Designing a minibinder against a TFIIS-type domain-containing protein

The binder covers a mixed surface on its target, a TFIIS-type domain-containing protein from Pseudomonadota. Helices supply nonpolar side chains, a loop offers backbone groups for hydrogen bonding, and neighbouring strands carry aromatic rings among glutamates.

Target sequence: MLESIVSQLKEYATVIADDMVIDKTGHEFTEEMQGAFERAMDFSELICPACWVKDNQTSSLTTTSKSESTELYHCEKCGFEEELAKE

Starting binder, 64 residues: SPARRAAERNAQIGERLLTRIERARAGEAEGDEEAIALAASYSDEEVVRLEVYLLLPAISLLFN

This is the structural model for those sequences.
């Protein structure tokens, strides 16, 4: 039975993430972090990096036009902001 | 596709945040008080988690 290549790659990504955390901190990937990572892999939304790293939360970023050439990404939950050039 | 575009933007956002932190920690953001304060608000563990965050858009781009 063929398993999805997507599913296999997600499993490898989870193993890699766990190994990175253990190697750099000496602590295992918590169940909370593992769950947040798995949920984030299934999202196709703009995810706030600050909420992710500090609270293990997947919060959406809002997008507003800052100018003709730039967009502002804003997190309503924690106040994170980042400005990027429009395409 | 919308999913691919979202992944590209997530990658840009995460990479810019990490770069700002790394530059400030390396002493390359002198005079940029906002960047220095931002970098100081992240612990070493949180920087590792940010590196993990960057895996998400890479995976999404492979499949979208």
């Amino acid at each position: 039975m063929l398993e999805s290549i997507v599913s296999q790659l997600k499993e490898y990504a989870t193993v890699i993430a766990d190994d990175m955390v253990i190697d750099k901190t000496g602590h295992e990937f918590t169940e909370e972090m593992q769950g947040a990572f798995e949920r984030a892999m299934d999202f196709s939304e703009l995810i706030c990096p600050a909420c992710w790293v500090k609270d293990n939360q997947t919060s959406s970023l809002t997008t507003t036009s800052k100018s003709e050439s730039t967009e502002l990404y804003h997190c309503e939950k924690c106040g994170f902001e980042e400005e990027l050039a429009k395409e | 596709s919308p999913a691919r575009r979202a992944a590209e933007r997530n990658a840009q956002i995460g990479e810019r945040l990490l770069t700002r932190i790394e530059r400030a920690r390396a002493g390359e953001a002198e005079g940029d008080e906002e960047a220095i304060a931002l970098a100081a608000s992240y612990s070493d563990e949180e920087v590792v988690r940010l590196e993990v965050y960057l895996l998400l858009p890479a995976i999404s781009l492979l499949f979208n």

All structures and binding effects here are computed rather than measured, and may be mistaken. Each trial modifies the baseline, meaning the best design so far, and substitutions always refer to the binder.

1. For the P57I variant, the predicted binding affinity improves. Proline, in the binder's third helix, has no lasting target contact, whereas isoleucine rests against target F43. The gain plausibly comes from covering this nonpolar ring, and perhaps from restoring a backbone NH to the helix. P57I enters the baseline.

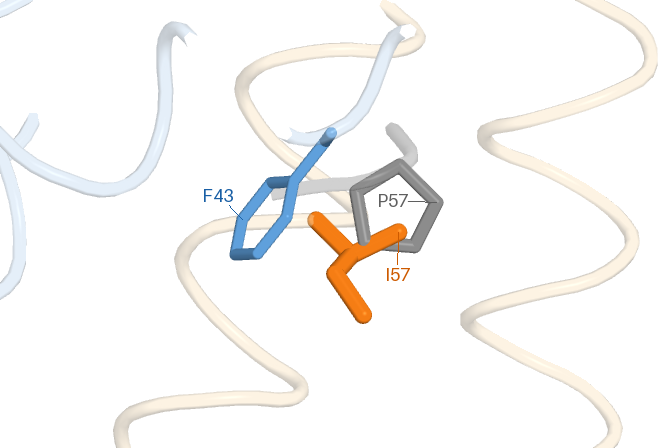
P57I beside target F43, with the old side chain gray, the new one orange and target residues blue. Only one of the repeated predictions is pictured each time, with dashes for its possible hydrogen bonds; the discussion ignores those that don't recur across predictions.

2. R20V, V48L and L50M versus the baseline is a tie in predicted binding. Binder L48 reaches target E3, and M50 touches target P49 as well as V53, but V20 gives up the salt bridge to target E82. Gains and losses may cancel, and the baseline stays.

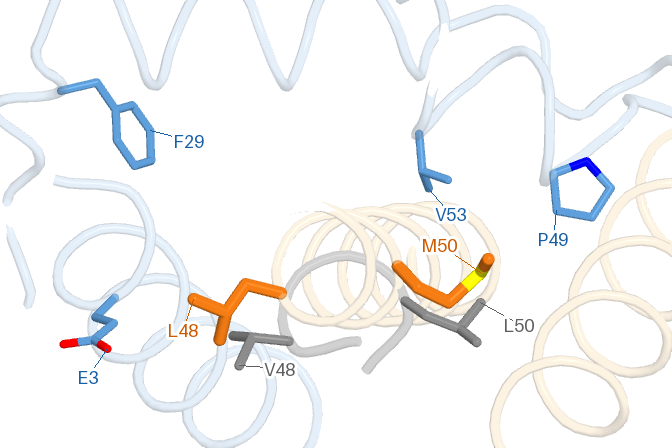
V48L and L50M with target E3, F29, P49 and V53.

3. Relative to the baseline, N10H, L17Y and F63Y are predicted to disfavor complex formation. Binder N10 hydrogen-bonds to the target backbone at F43, E45 and I47, and histidine loses the bond to F43. Binder Y17 adds target A50, while Y63 leaves target L9. The losses may outweigh the added packing, though no single substitution can be blamed. None is kept.

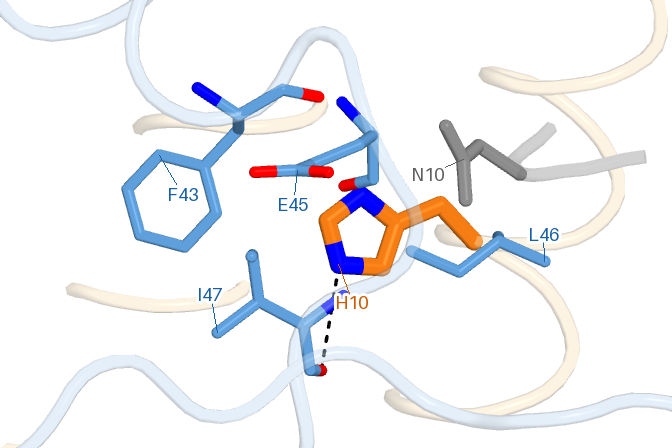
N10H with target F43, E45, L46 and I47.

4. With R9I, L17F and I59K, the modelled complex seems far more loosely bound. The variant cannot be placed reliably, so only the old contacts offer clues. Binder R9 forms salt bridges with target E71 and E87, which isoleucine cannot do, and I59K puts a charge where the binder meets nonpolar target A13. Either could matter, and the set is dropped.

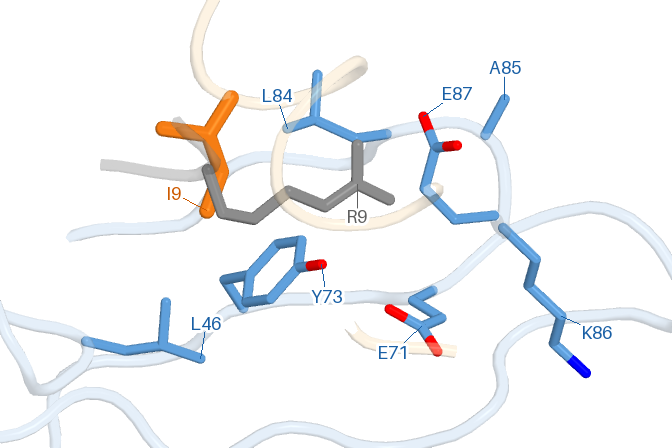
R9I laid onto the baseline pose, near target E71, Y73 and E87.

5. The A6P, L17R and S60Y variant's predicted grip on the target is tighter than before. Binder R17 retains leucine's contact with target F80, adding a salt bridge to target E82 and a hydrogen bond to the backbone of target E81. Arginine's long stem and charged tip seem suited to a ring beside an acid. Binder Y60 lies against target F43, which serine only grazes, and P6 stays on target S44. The credit cannot be divided, and all three enter the baseline.

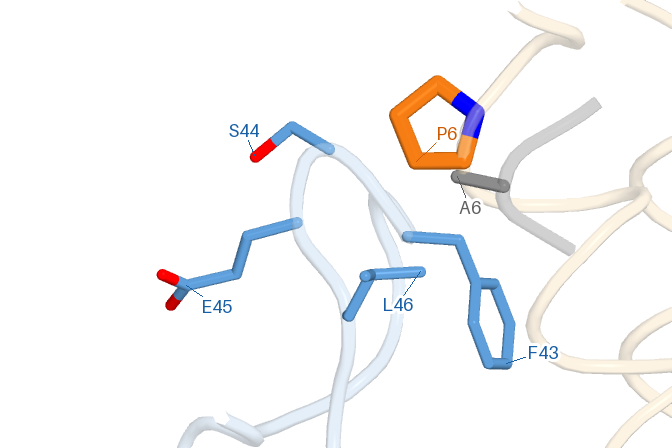
A6P with target F43, S44, E45 and L46.

6. For the R4Q, E46K and F63L variant, the computed affinity declines sharply, and no dependable binding arrangement emerges. Binder E46 pairs with target K54, so reversing its charge probably turns attraction into repulsion. F63L also shrinks a side chain touching target L9, while binder R4 has no regular contact to lose. The baseline stands.

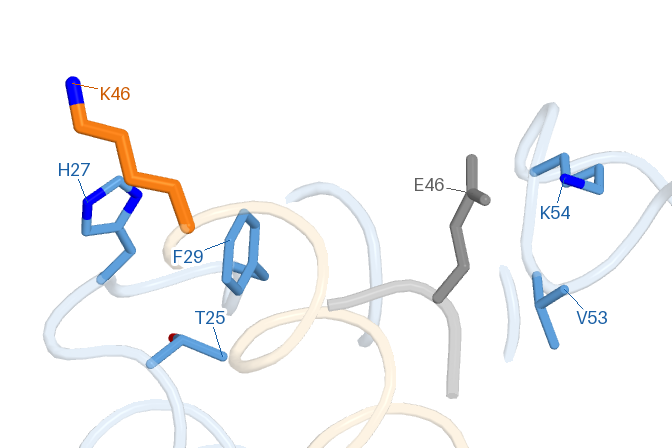
E46K laid onto the baseline pose, near target V53 and K54.

7. Y53V versus the baseline gives a large predicted binding advantage to the baseline. Tyrosine lies against target I47, P49 and W52, whereas valine reaches only W52. This lone substitution suggests that the nonpolar patch needs a large side chain to span it. Tyrosine stays.

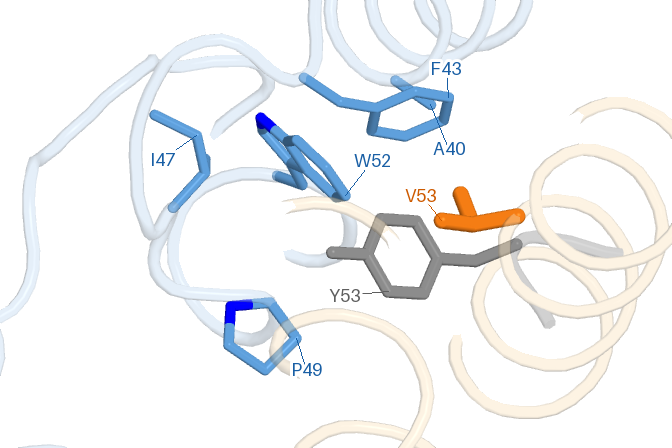
Y53V with target I47, P49 and W52.

8. Relative to the baseline, E15R seems to leave modelled complex formation unaffected. Neither side chain settles against the target, which probably explains why even a charge reversal matters so little here. It is not carried forward.

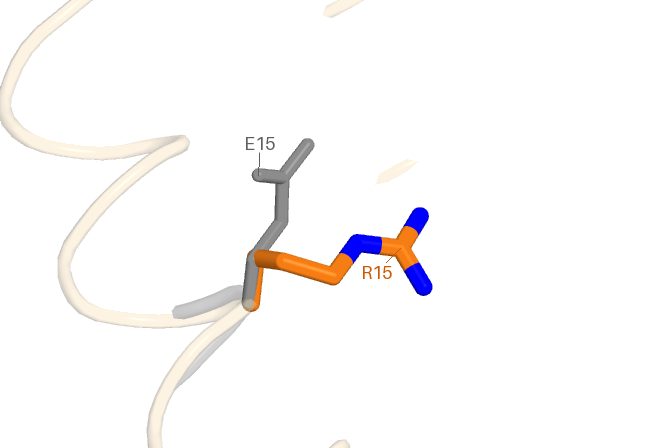
E15R, with no target residue close enough to draw.

9. With Y53F, the predicted complex seems about as tightly bound. Phenylalanine preserves the contacts with target I47, P49 and W52 and adds target F43. The ring therefore appears to do the work, with the hydroxyl dispensable. The baseline is unchanged.

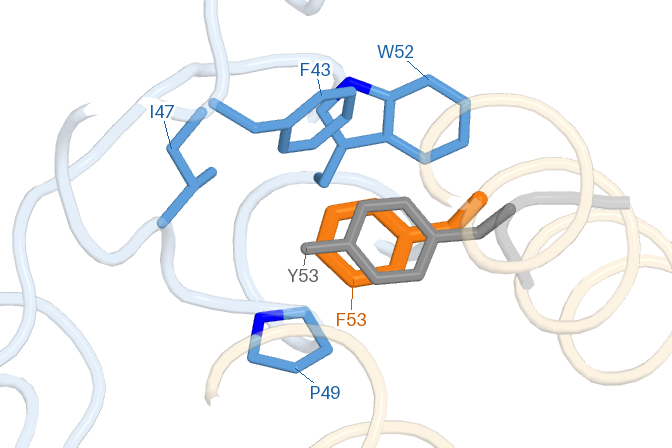
Y53F with target F43, I47, P49 and W52.

10. The R49Q variant's expected grip is no tighter or looser than before. Glutamine still touches target M33 and V53 but loses arginine's hydrogen bond to the V53 backbone. Neither that bond nor the positive charge seems essential. The baseline retains R49.

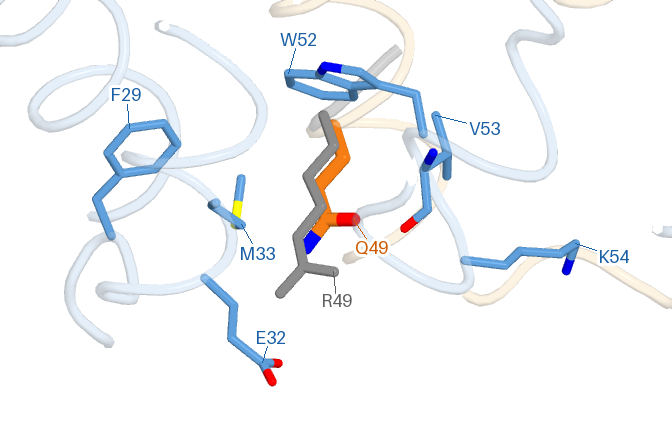
R49Q with target M33, W52 and V53.

11. For the Q12F, L55E and F63Q variant, the predicted affinity falls steeply, and its position on the target is uncertain. In the baseline, binder L55 and F63 meet target I16 and L9 respectively, while Q12 only brushes the target. Placing charged or polar groups against those hydrocarbon side chains probably costs hydration without offering a bonding partner. The set is discarded.

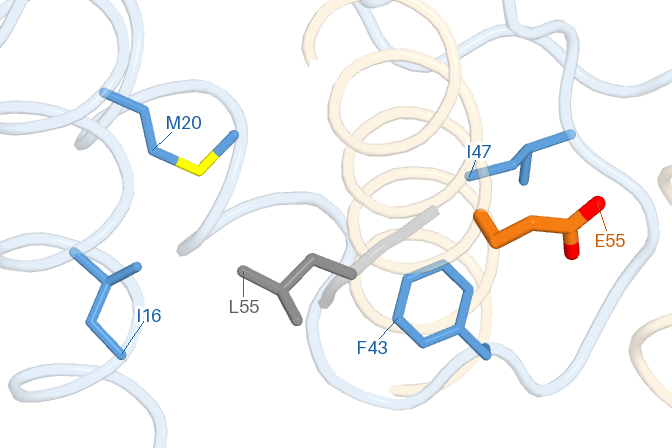
L55E laid onto the baseline pose, near target I16 and M20.

12. Y42N, R49Q and E51M versus the baseline leaves the baseline far ahead in predicted binding. The new contacts cannot be assigned with confidence. Because R49Q alone is neutral, suspicion falls on losing binder Y42, which leans on target K54, on replacing binder E51, which pairs with target K24, or on the combination. Nothing is adopted.

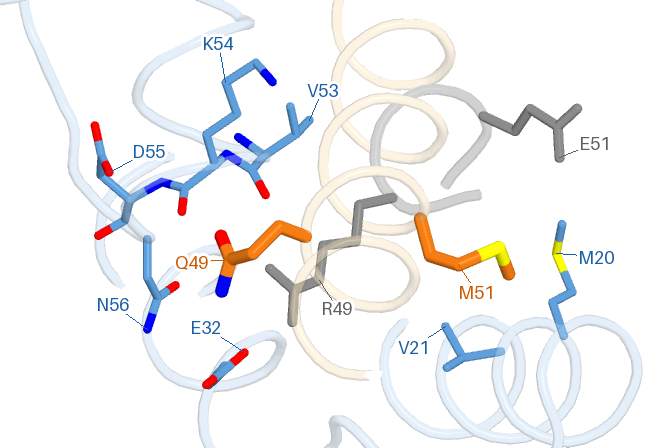
R49Q and E51M laid onto the baseline pose, near target M20, V21, V53 and K54.

13. Relative to the baseline, R17E, R49Y and E51D are expected to disfavor complex formation. Binder E17 still touches target F80 but now sets a negative charge beside target E82, a likely penalty. Binder Y49 gains target V21 while losing the hydrogen bond to target V53, and D51 lacks the salt bridge to target K24. These effects are not separable, and the baseline remains.

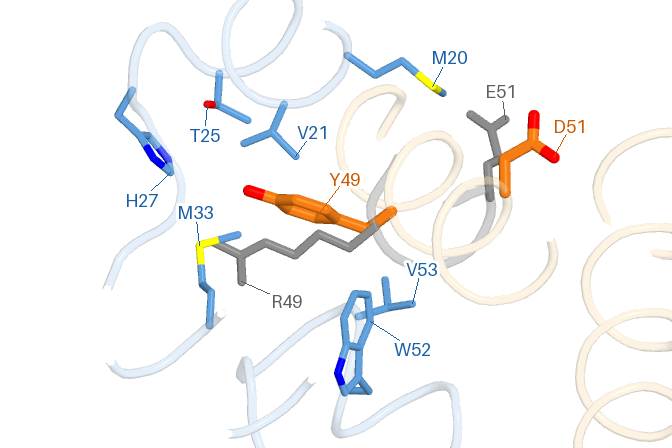
R49Y and E51D with target M20, V21, M33 and V53.

14. With Q12M, I13G and E45T, the computed complex seems much more loosely bound, with no trustworthy geometry. Binder I13 nestles among target P49, L61, Y73, F80 and L84. Glycine would leave that space empty and may destabilize the first helix. Replacing binder E45, which hydrogen-bonds to target H27, could also contribute. All three are set aside.

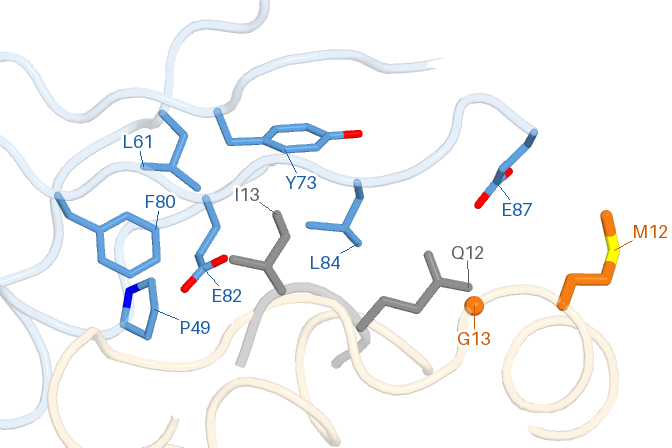
I13G and Q12M laid onto the baseline pose, near target P49, L61, Y73, F80 and L84.

15. The Y42F, V52F and Y53H variant's predicted grip is far looser than before. Binder F42 adds target V53, and F52 trades target M20 for A13. Binder H53 keeps target W52 but loses I47 and P49, just as valine does. The parallel points to the smaller, more polar ring, although the bulk of binder F52 may also interfere. The baseline holds.

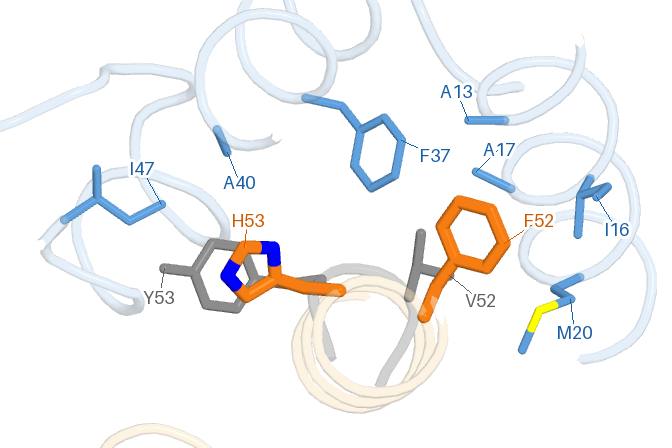
V52F and Y53H with target A13, A17, M20, F37 and I47.

16. For the R4N, R9M and E45K variant, the modelled affinity declines greatly, and the binder finds no reliable placement. Methionine cannot reproduce binder R9's salt bridges to target E71 and E87 or its hydrogen bond to target Y73. This echoes trial 4, but E45K also reverses a charge beside target T25 and H27, so the cause remains uncertain. None is retained.

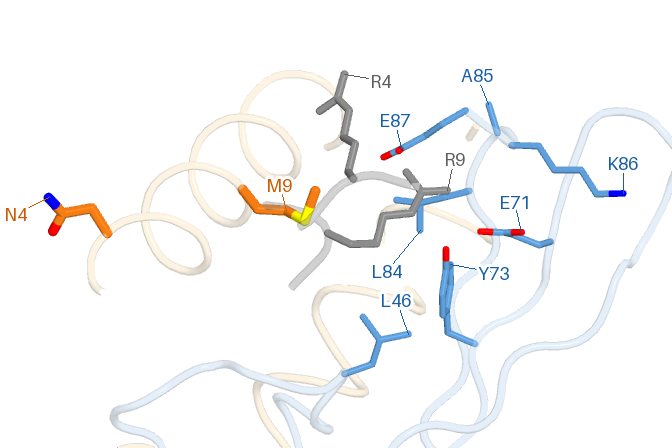
R9M and R4N laid onto the baseline pose, near target E71, Y73 and E87.

17. G14A, E51N and Y53F versus the baseline gives the predicted binding advantage to the variant. Binder A14 just brushes target P49, F53 again adds target F43, and N51 gives up the salt bridge to target K24. Binder A7 and N10 also gain hydrogen bonds to the target F43 backbone. Since Y53F alone ties, the benefit presumably involves the other substitutions, perhaps through alanine steadying the first helix. All three are kept.

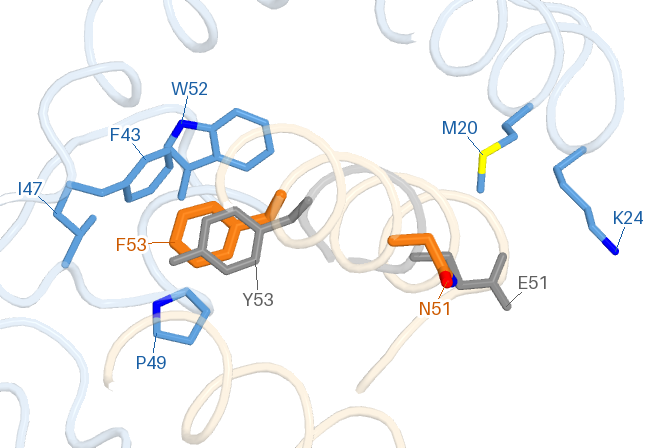
Y53F and E51N with target K24, F43, I47, P49 and W52.

The best design overall comes from trial 17. It carries A6P, G14A, L17R, E51N, Y53F, P57I and S60Y, and is predicted to bind far better than the start, with a confidently modelled interface.

Final binder: SPARRPAERNAQIAERRLTRIERARAGEAEGDEEAIALAASYSDEEVVRLNVFLLLIAIYLLFN

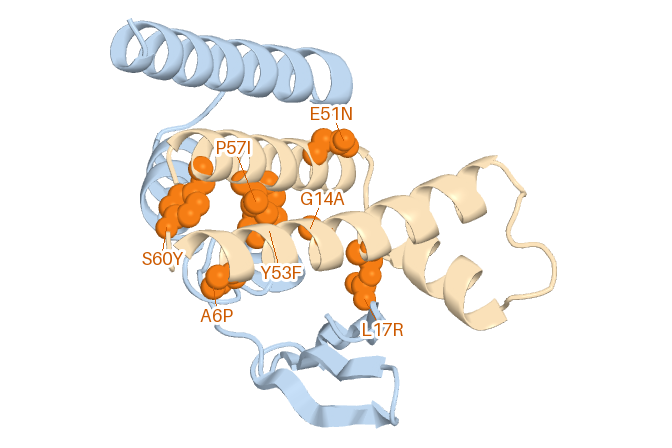
The final complex, with the target pale blue, the binder pale orange and side chains that differ from the start as orange spheres.

What does this target want from a binder? On the third helix, the predictions favor phenylalanine or tyrosine at position 53, spanning target I47, P49 and W52, and nonpolar bulk against target F43, supplied by binder I57 and Y60. Positions 53 and 57 have the firmest evidence, since each is changed alone.

The other preferences are inferred from contacts and grouped substitutions. On the first helix, the predictions favor arginines at 9 and 17 facing the target's glutamates, asparagine at 10 bonding to the loop backbone, and isoleucine at 13 filling the space beside target Y73 and F80. They also favor an acid at binder position 46, opposite target K54, and nonpolar side chains at binder positions 55, 59 and 63.

The predictions argue against shrinking binder residues 13 or 53, removing the charge at 9, placing like charges beside target K54 or E82, and making the nonpolar end of the third helix polar.